Designing a Minibinder for a Polyketide Cyclase

The target is a polyketide cyclase from Eubacteriales.

Target sequence: MESMQKEIAKAFLQGVVTDKVREVYDLYTLPDFKHHNGFFSGDRESLLQGMIQSNEMFPNKKLTIKLAVAESPYVTVFSHVQITEGKEAAVVHIYRFKGEKIAEMWDISQEVSKDSPNKNGVF

Starting minibinder: SEFDKMSEEEKEKLTKLMVKKARKHPKEVQKHLKEDHGFEADGSFDGLTEDQAKKLYDVAFKLIIHFL

Predicted structure:
């Protein structure tokens, strides 16, 4: 179960930044799927429309998964996201599963800064 | 900057999309424009200068990372 949930979370996340966003959304999320954030409505339809609009605005996003860990029903994915050249973030997604479907999502991020004194960087 | 490297046509197209999105969430966008750039937008986002559009672009980046 944990291995399958981890693979589903990774496939979902990589799919939502592409033209497959509606396909992976319908395949992997529950009807009552909800997103936690401090800015936007977190209902299933609002997040989907936001993802579609984000892909329209920035169609060449690159998402590279750095690690994923699972302790059922939760999967945590740590990613490097490049929205455009020079606009990058580290993003952590947490997914809660019911079986093989995603029920909830959280995200926390920080911008990659060119001026950071940290020699280890964000990754 | 990445915005500055775009053609005028690309800037115009992207600005239209950003304005359309901003009009759906004007308070949140206005707050970030004021806090991060000192730009007090009126919520219509009509008639943005290129510099103002660049500020909107920076705010859009911070907000769209929640749509991943």

All structures and outcomes here are computed predictions, and none comes from an experiment.

The binder's Phe61, in helix 3, rests against the target's Ile83, Lys87, Glu88 and Glu111. What does F61V do?

Prediction: The candidate ranks higher and becomes the incumbent, the design that further edits build on. Val61 keeps target Ile83 and Lys87 and trades both glutamates for Phe58, probably a better neighbour for a nonpolar side chain.

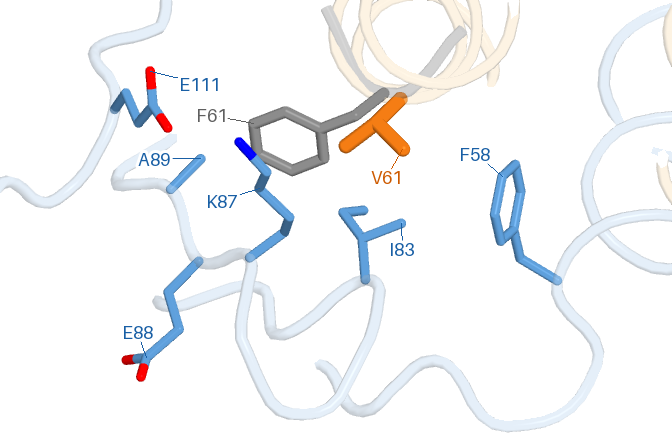
F61V near target Phe58, Ile83 and Lys87, with the old side chain gray, the new one orange and target residues blue. Only one of the repeated predictions is pictured each time, with dashes for its possible hydrogen bonds; some don't hold up in repeat predictions, and the text doesn't count them.

Leu68, the binder's last residue, touches target Lys61, Val81 and His93, and its backbone hydrogen-bonds to that histidine. How does L68R fare?

Prediction: It underperforms badly in silico. No reliable bound arrangement emerges, so the reason is a guess: a long, charged side chain may be hard to bury near target Val81.

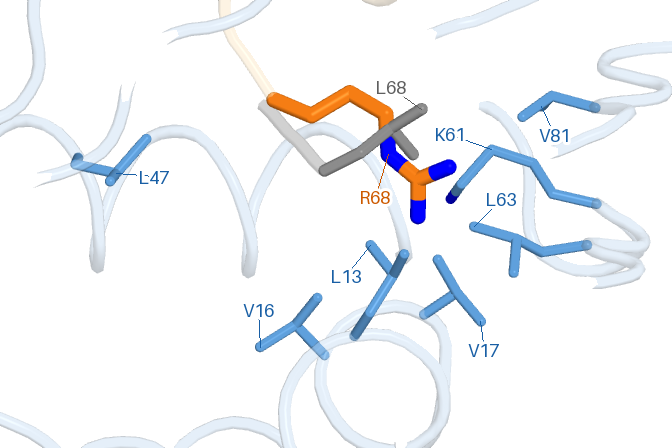
L68R overlaid on the incumbent's pose, near target Val17, Lys61 and Val81.

Next door, the binder's Phe67 lies against target Phe40 and Gly50. What happens with F67L?

Prediction: The ranking is about level, and the incumbent stays. Leu67 keeps both partners and adds target Ser54, suggesting that a nonpolar side chain can serve here without a ring.

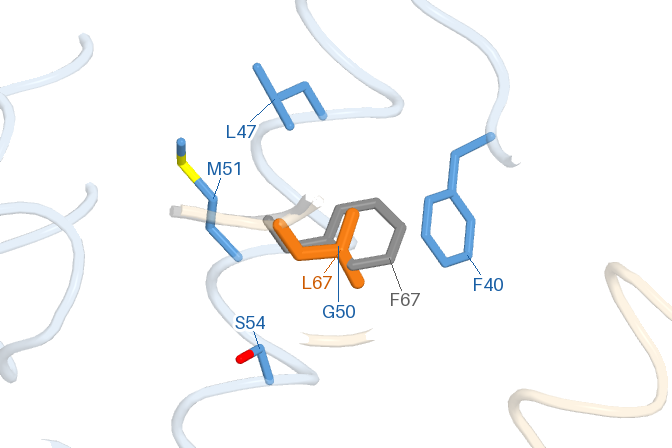
F67L beside target Phe40, Gly50 and Ser54.

In helix 1, the binder's Leu17 meets target Glu56 and Met57. Does L17V matter?

Prediction: Computed binding goes down. Val17 has the same partners, so the contacts do not explain the drop. Valine's shorter reach or lower helix propensity may be responsible.

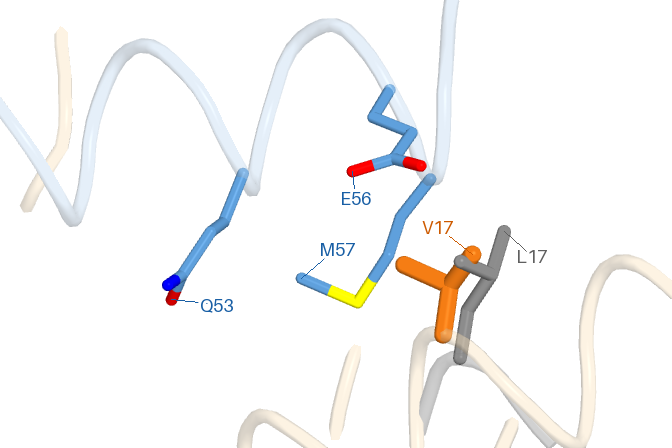
L17V beside target Glu56 and Met57.

What about L68F, which puts a ring where the binder's leucine meets target Lys61, Val81 and His93?

Prediction: This candidate ranks lower. Phe68 reaches target Val17 and keeps the backbone hydrogen bond, but no longer packs against His93. Among other shifts, binder His25 leaves target Phe40, and binder His66 swaps a hydrogen bond with target Asp107 for a backbone one with Asn37. The ring's bulk may unsettle the wider fit.

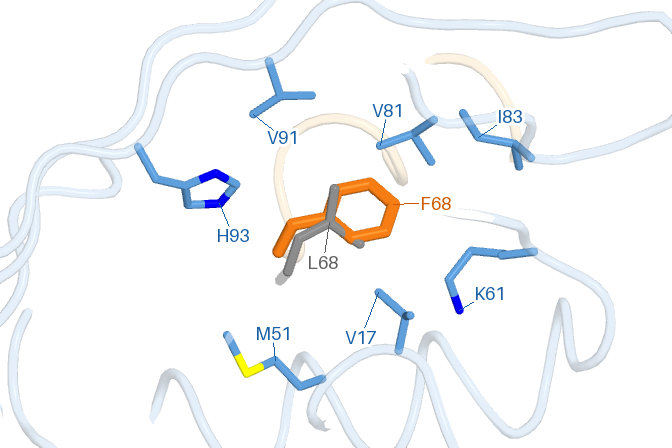
L68F among target Val17, Lys61, Val81 and His93.

The binder's Glu2, in its opening loop, touches target Thr84 and the similarly charged Glu85, and hydrogen-bonds to the Gly86 backbone. What does reversing the charge with E2R do?

Prediction: Computed binding is essentially unchanged, so Glu2 remains. Arg2 only grazes target Thr84 and Glu85, while binder Lys5 forms a salt bridge with Glu85. Better electrostatics may offset the lost hydrogen bond.

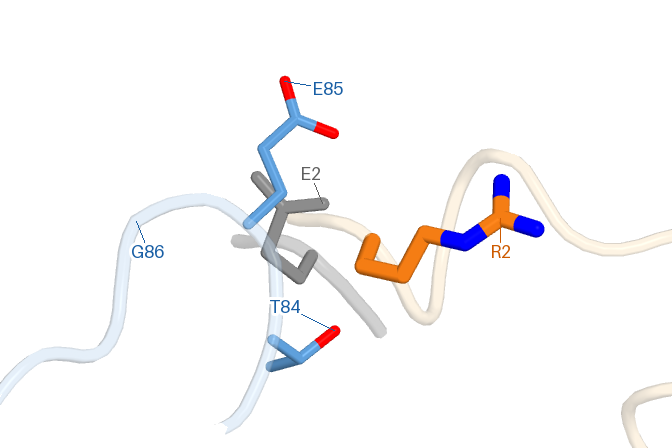
E2R beside target Thr84, Glu85 and Gly86.

F67Y adds a hydroxyl to the binder ring that touches target Phe40 and Gly50. How is it received?

Prediction: The calculation disfavors it. Tyr67 keeps those contacts and adds target Leu47 and Met51, but a hydroxyl among such oily neighbours probably sheds water without a hydrogen bond in return.

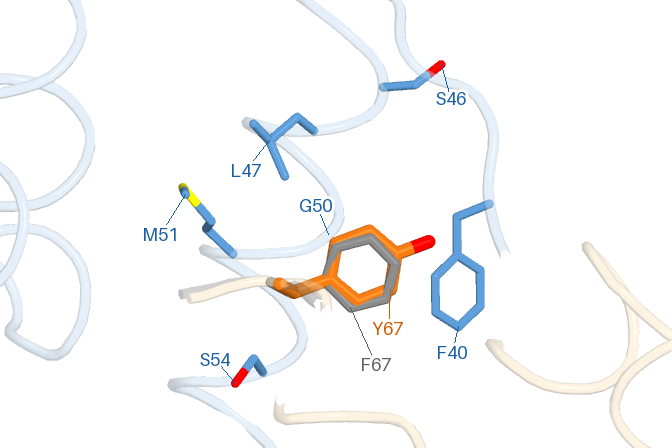
F67Y among target Phe40, Leu47, Gly50 and Met51.

L68N puts a polar amide of roughly leucine's size at the binder's tip, in place of the side chain touching target Lys61, Val81 and His93. What follows?

Prediction: The candidate ranks far lower and cannot be placed on the target with confidence. Taken with arginine and phenylalanine, this suggests that the site needs both nonpolar character and moderate size.

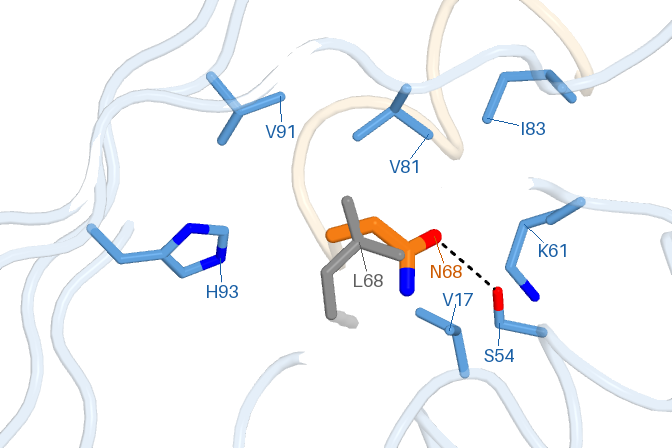
L68N near target Lys61, Val81 and His93.

The binder's His25, in the loop after helix 1, leans on target Phe40. What comes of H25I?

Prediction: The edit is predicted to diminish binding. Ile25 touches target Met57 instead, and binder Glu2 loses target Glu85 and Gly86. The branched side chain may shift how the binder sits.

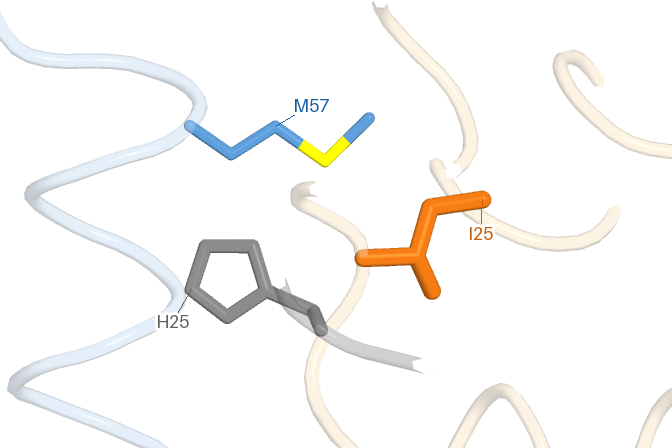
H25I near target Met57, with the earlier binder overlaid on the new pose.

In helix 1, the binder's Lys21 hydrogen-bonds to target Gln53 and touches Met57. Where does K21F land?

Prediction: It outperforms the incumbent in silico by a wide margin and replaces it. Phe21 gives up the hydrogen bond but packs against target Phe40, Gln53 and Met57. Binder Met18 also gains target Met57, and binder Glu28 gains target Phe40. The ring plausibly joins two nonpolar surfaces into one patch.

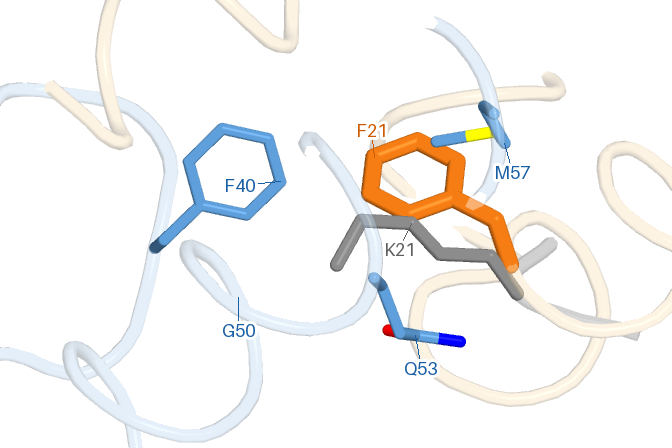
K21F among target Phe40, Gln53 and Met57.

With binder Phe21 set among target Phe40, Gln53 and Met57, what does F21Y change?

Prediction: Computed binding goes down sharply. Tyr21 keeps target Gln53 and Met57 but loses Phe40, perhaps because accommodating the hydroxyl turns the ring away.

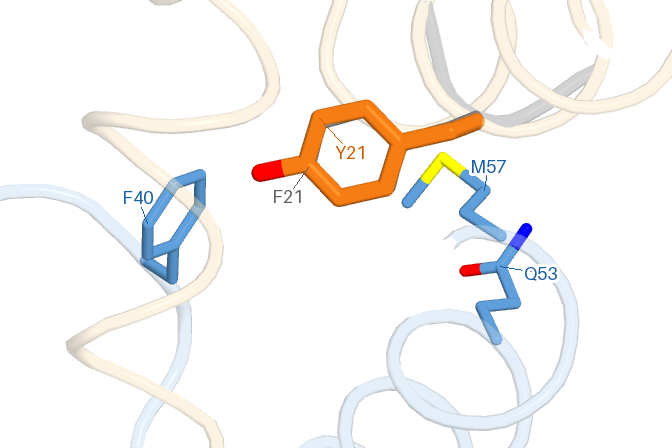
F21Y near target Phe40, Gln53 and Met57.

At the end of helix 3, the binder's His66 touches target Phe39 and Phe40 and hydrogen-bonds to Asp107. How does H66V compare?

Prediction: It roughly ties and is not kept. Val66 loses that bond, holds both rings and adds target Asn37, while binder Leu68 moves its backbone hydrogen bond from target His93 to Ser54. The Asp107 bond appears dispensable.

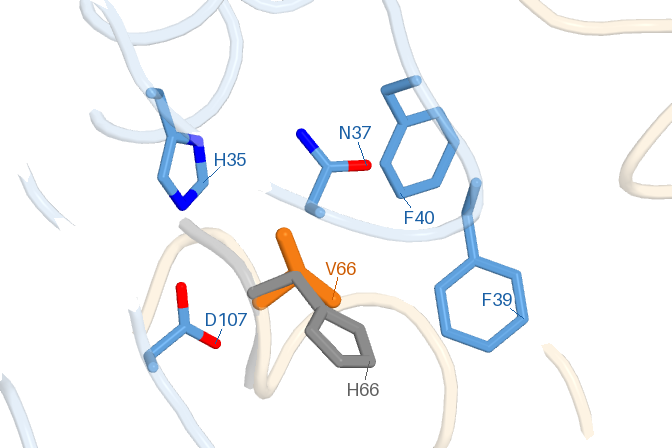
H66V near target Asn37, Phe39, Phe40 and Asp107.

The incumbent now carries Phe21, and its Phe67 touches target Phe40, Gly50 and Met51. What does F67Y do in this setting?

Prediction: Again it ranks lower. Tyr67 adds target Leu47, while binder Glu28 loses target Phe40. The same result on two backgrounds points to a poorly accommodated hydroxyl.

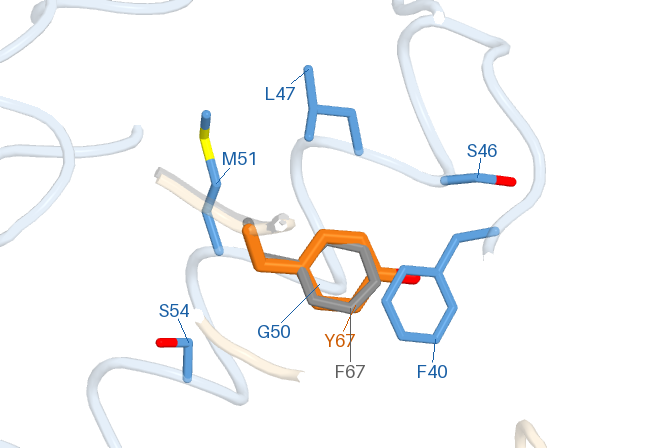
F67Y beside target Phe40, Leu47, Gly50 and Met51.

Binder His25 still rests on target Phe40. What if H25W enlarges its ring?

Prediction: The edit is strongly disfavored by the calculation. Trp25 keeps target Phe40, and binder Pro26 and Leu63 gain target Phe39. In binder helix 2, however, Glu28 loses both target rings and His32 loses Phe39. The bulky indole may push that helix away.

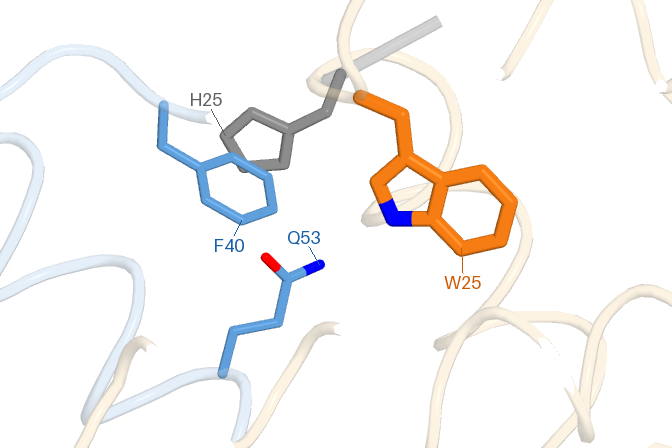
H25W beside target Phe40 and Gln53.

The binder's Ile64, in helix 3, sits against target Ser54, Phe58 and Ile83. What is the effect of I64S?

Prediction: Computed binding goes up, making this the incumbent. Ser64 hydrogen-bonds to target Ser54 and still touches Phe58 and Ile83, while binder His66 switches its hydrogen bond from target Asp107 to Asn37. This hydroxyl probably pays its way because it finds a partner.

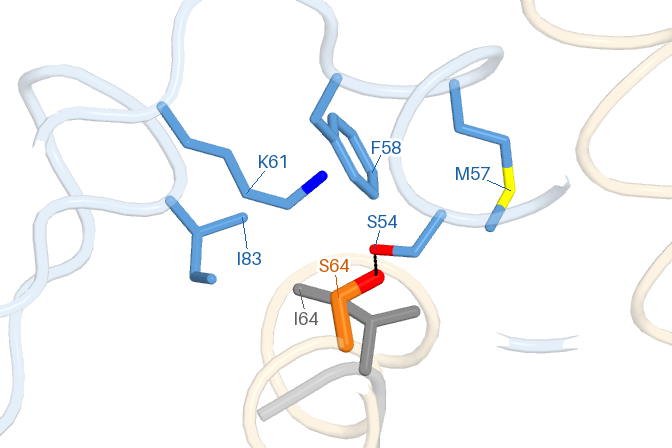
I64S beside target Ser54, Phe58 and Ile83.

One turn earlier, the binder's Ala60 touches target Phe58. What does A60V bring?

Prediction: The ranking holds about steady, and alanine stays. Val60 adds target Met57 and binder Lys62 reaches target Glu111, but binder Val61 loses target Thr84. The changes may simply cancel.

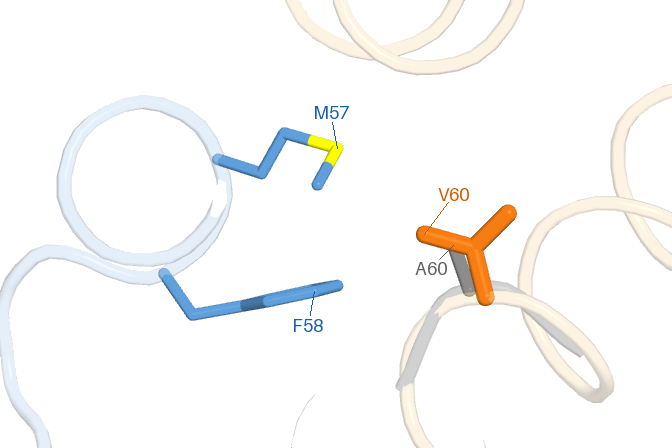
A60V beside target Met57 and Phe58.

The best design overall carries K21F+F61V+I64S. It ranks far higher than the start, and its interface is predicted with confidence.

Final sequence: SEFDKMSEEEKEKLTKLMVKFARKHPKEVQKHLKEDHGFEADGSFDGLTEDQAKKLYDVAVKLSIHFL

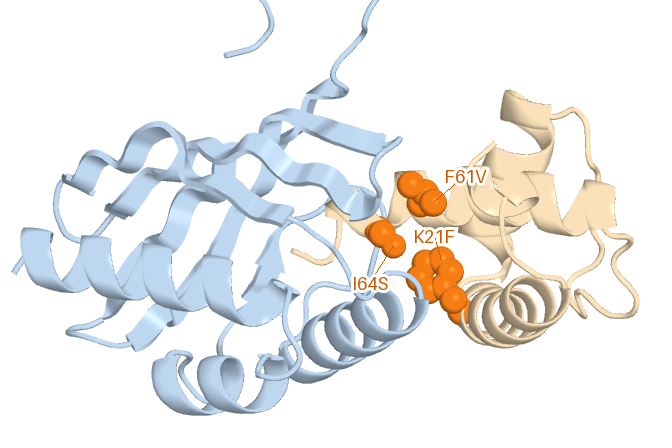
The final complex, with the target pale blue, the binder pale orange and the side chains changed by K21F+F61V+I64S as orange spheres.

What, then, does this target want from a binder? The predictions favor covering its Phe39, Phe40, Met57, Phe58 and Ile83 with side chains of well-matched size. On the binder, that means phenylalanine at 21 to span target Phe40 and Met57, leucine at 17, histidine at 25 and a compact valine at 61. The tail does best with phenylalanine or leucine at 67 and leucine at 68, beside target Val81 and His93. At 64, the calculation prefers a small serine that can hydrogen-bond to target Ser54. Binder positions 2, 60 and 66 each tolerate the one alternative tried.

The predictions disfavor tyrosine at binder positions 21 and 67, valine at 17, isoleucine or tryptophan at 25, and phenylalanine or, especially, a charged or polar side chain at 68. Extra contacts alone do not raise computed binding, so judge each side chain by its chemistry and by what it displaces.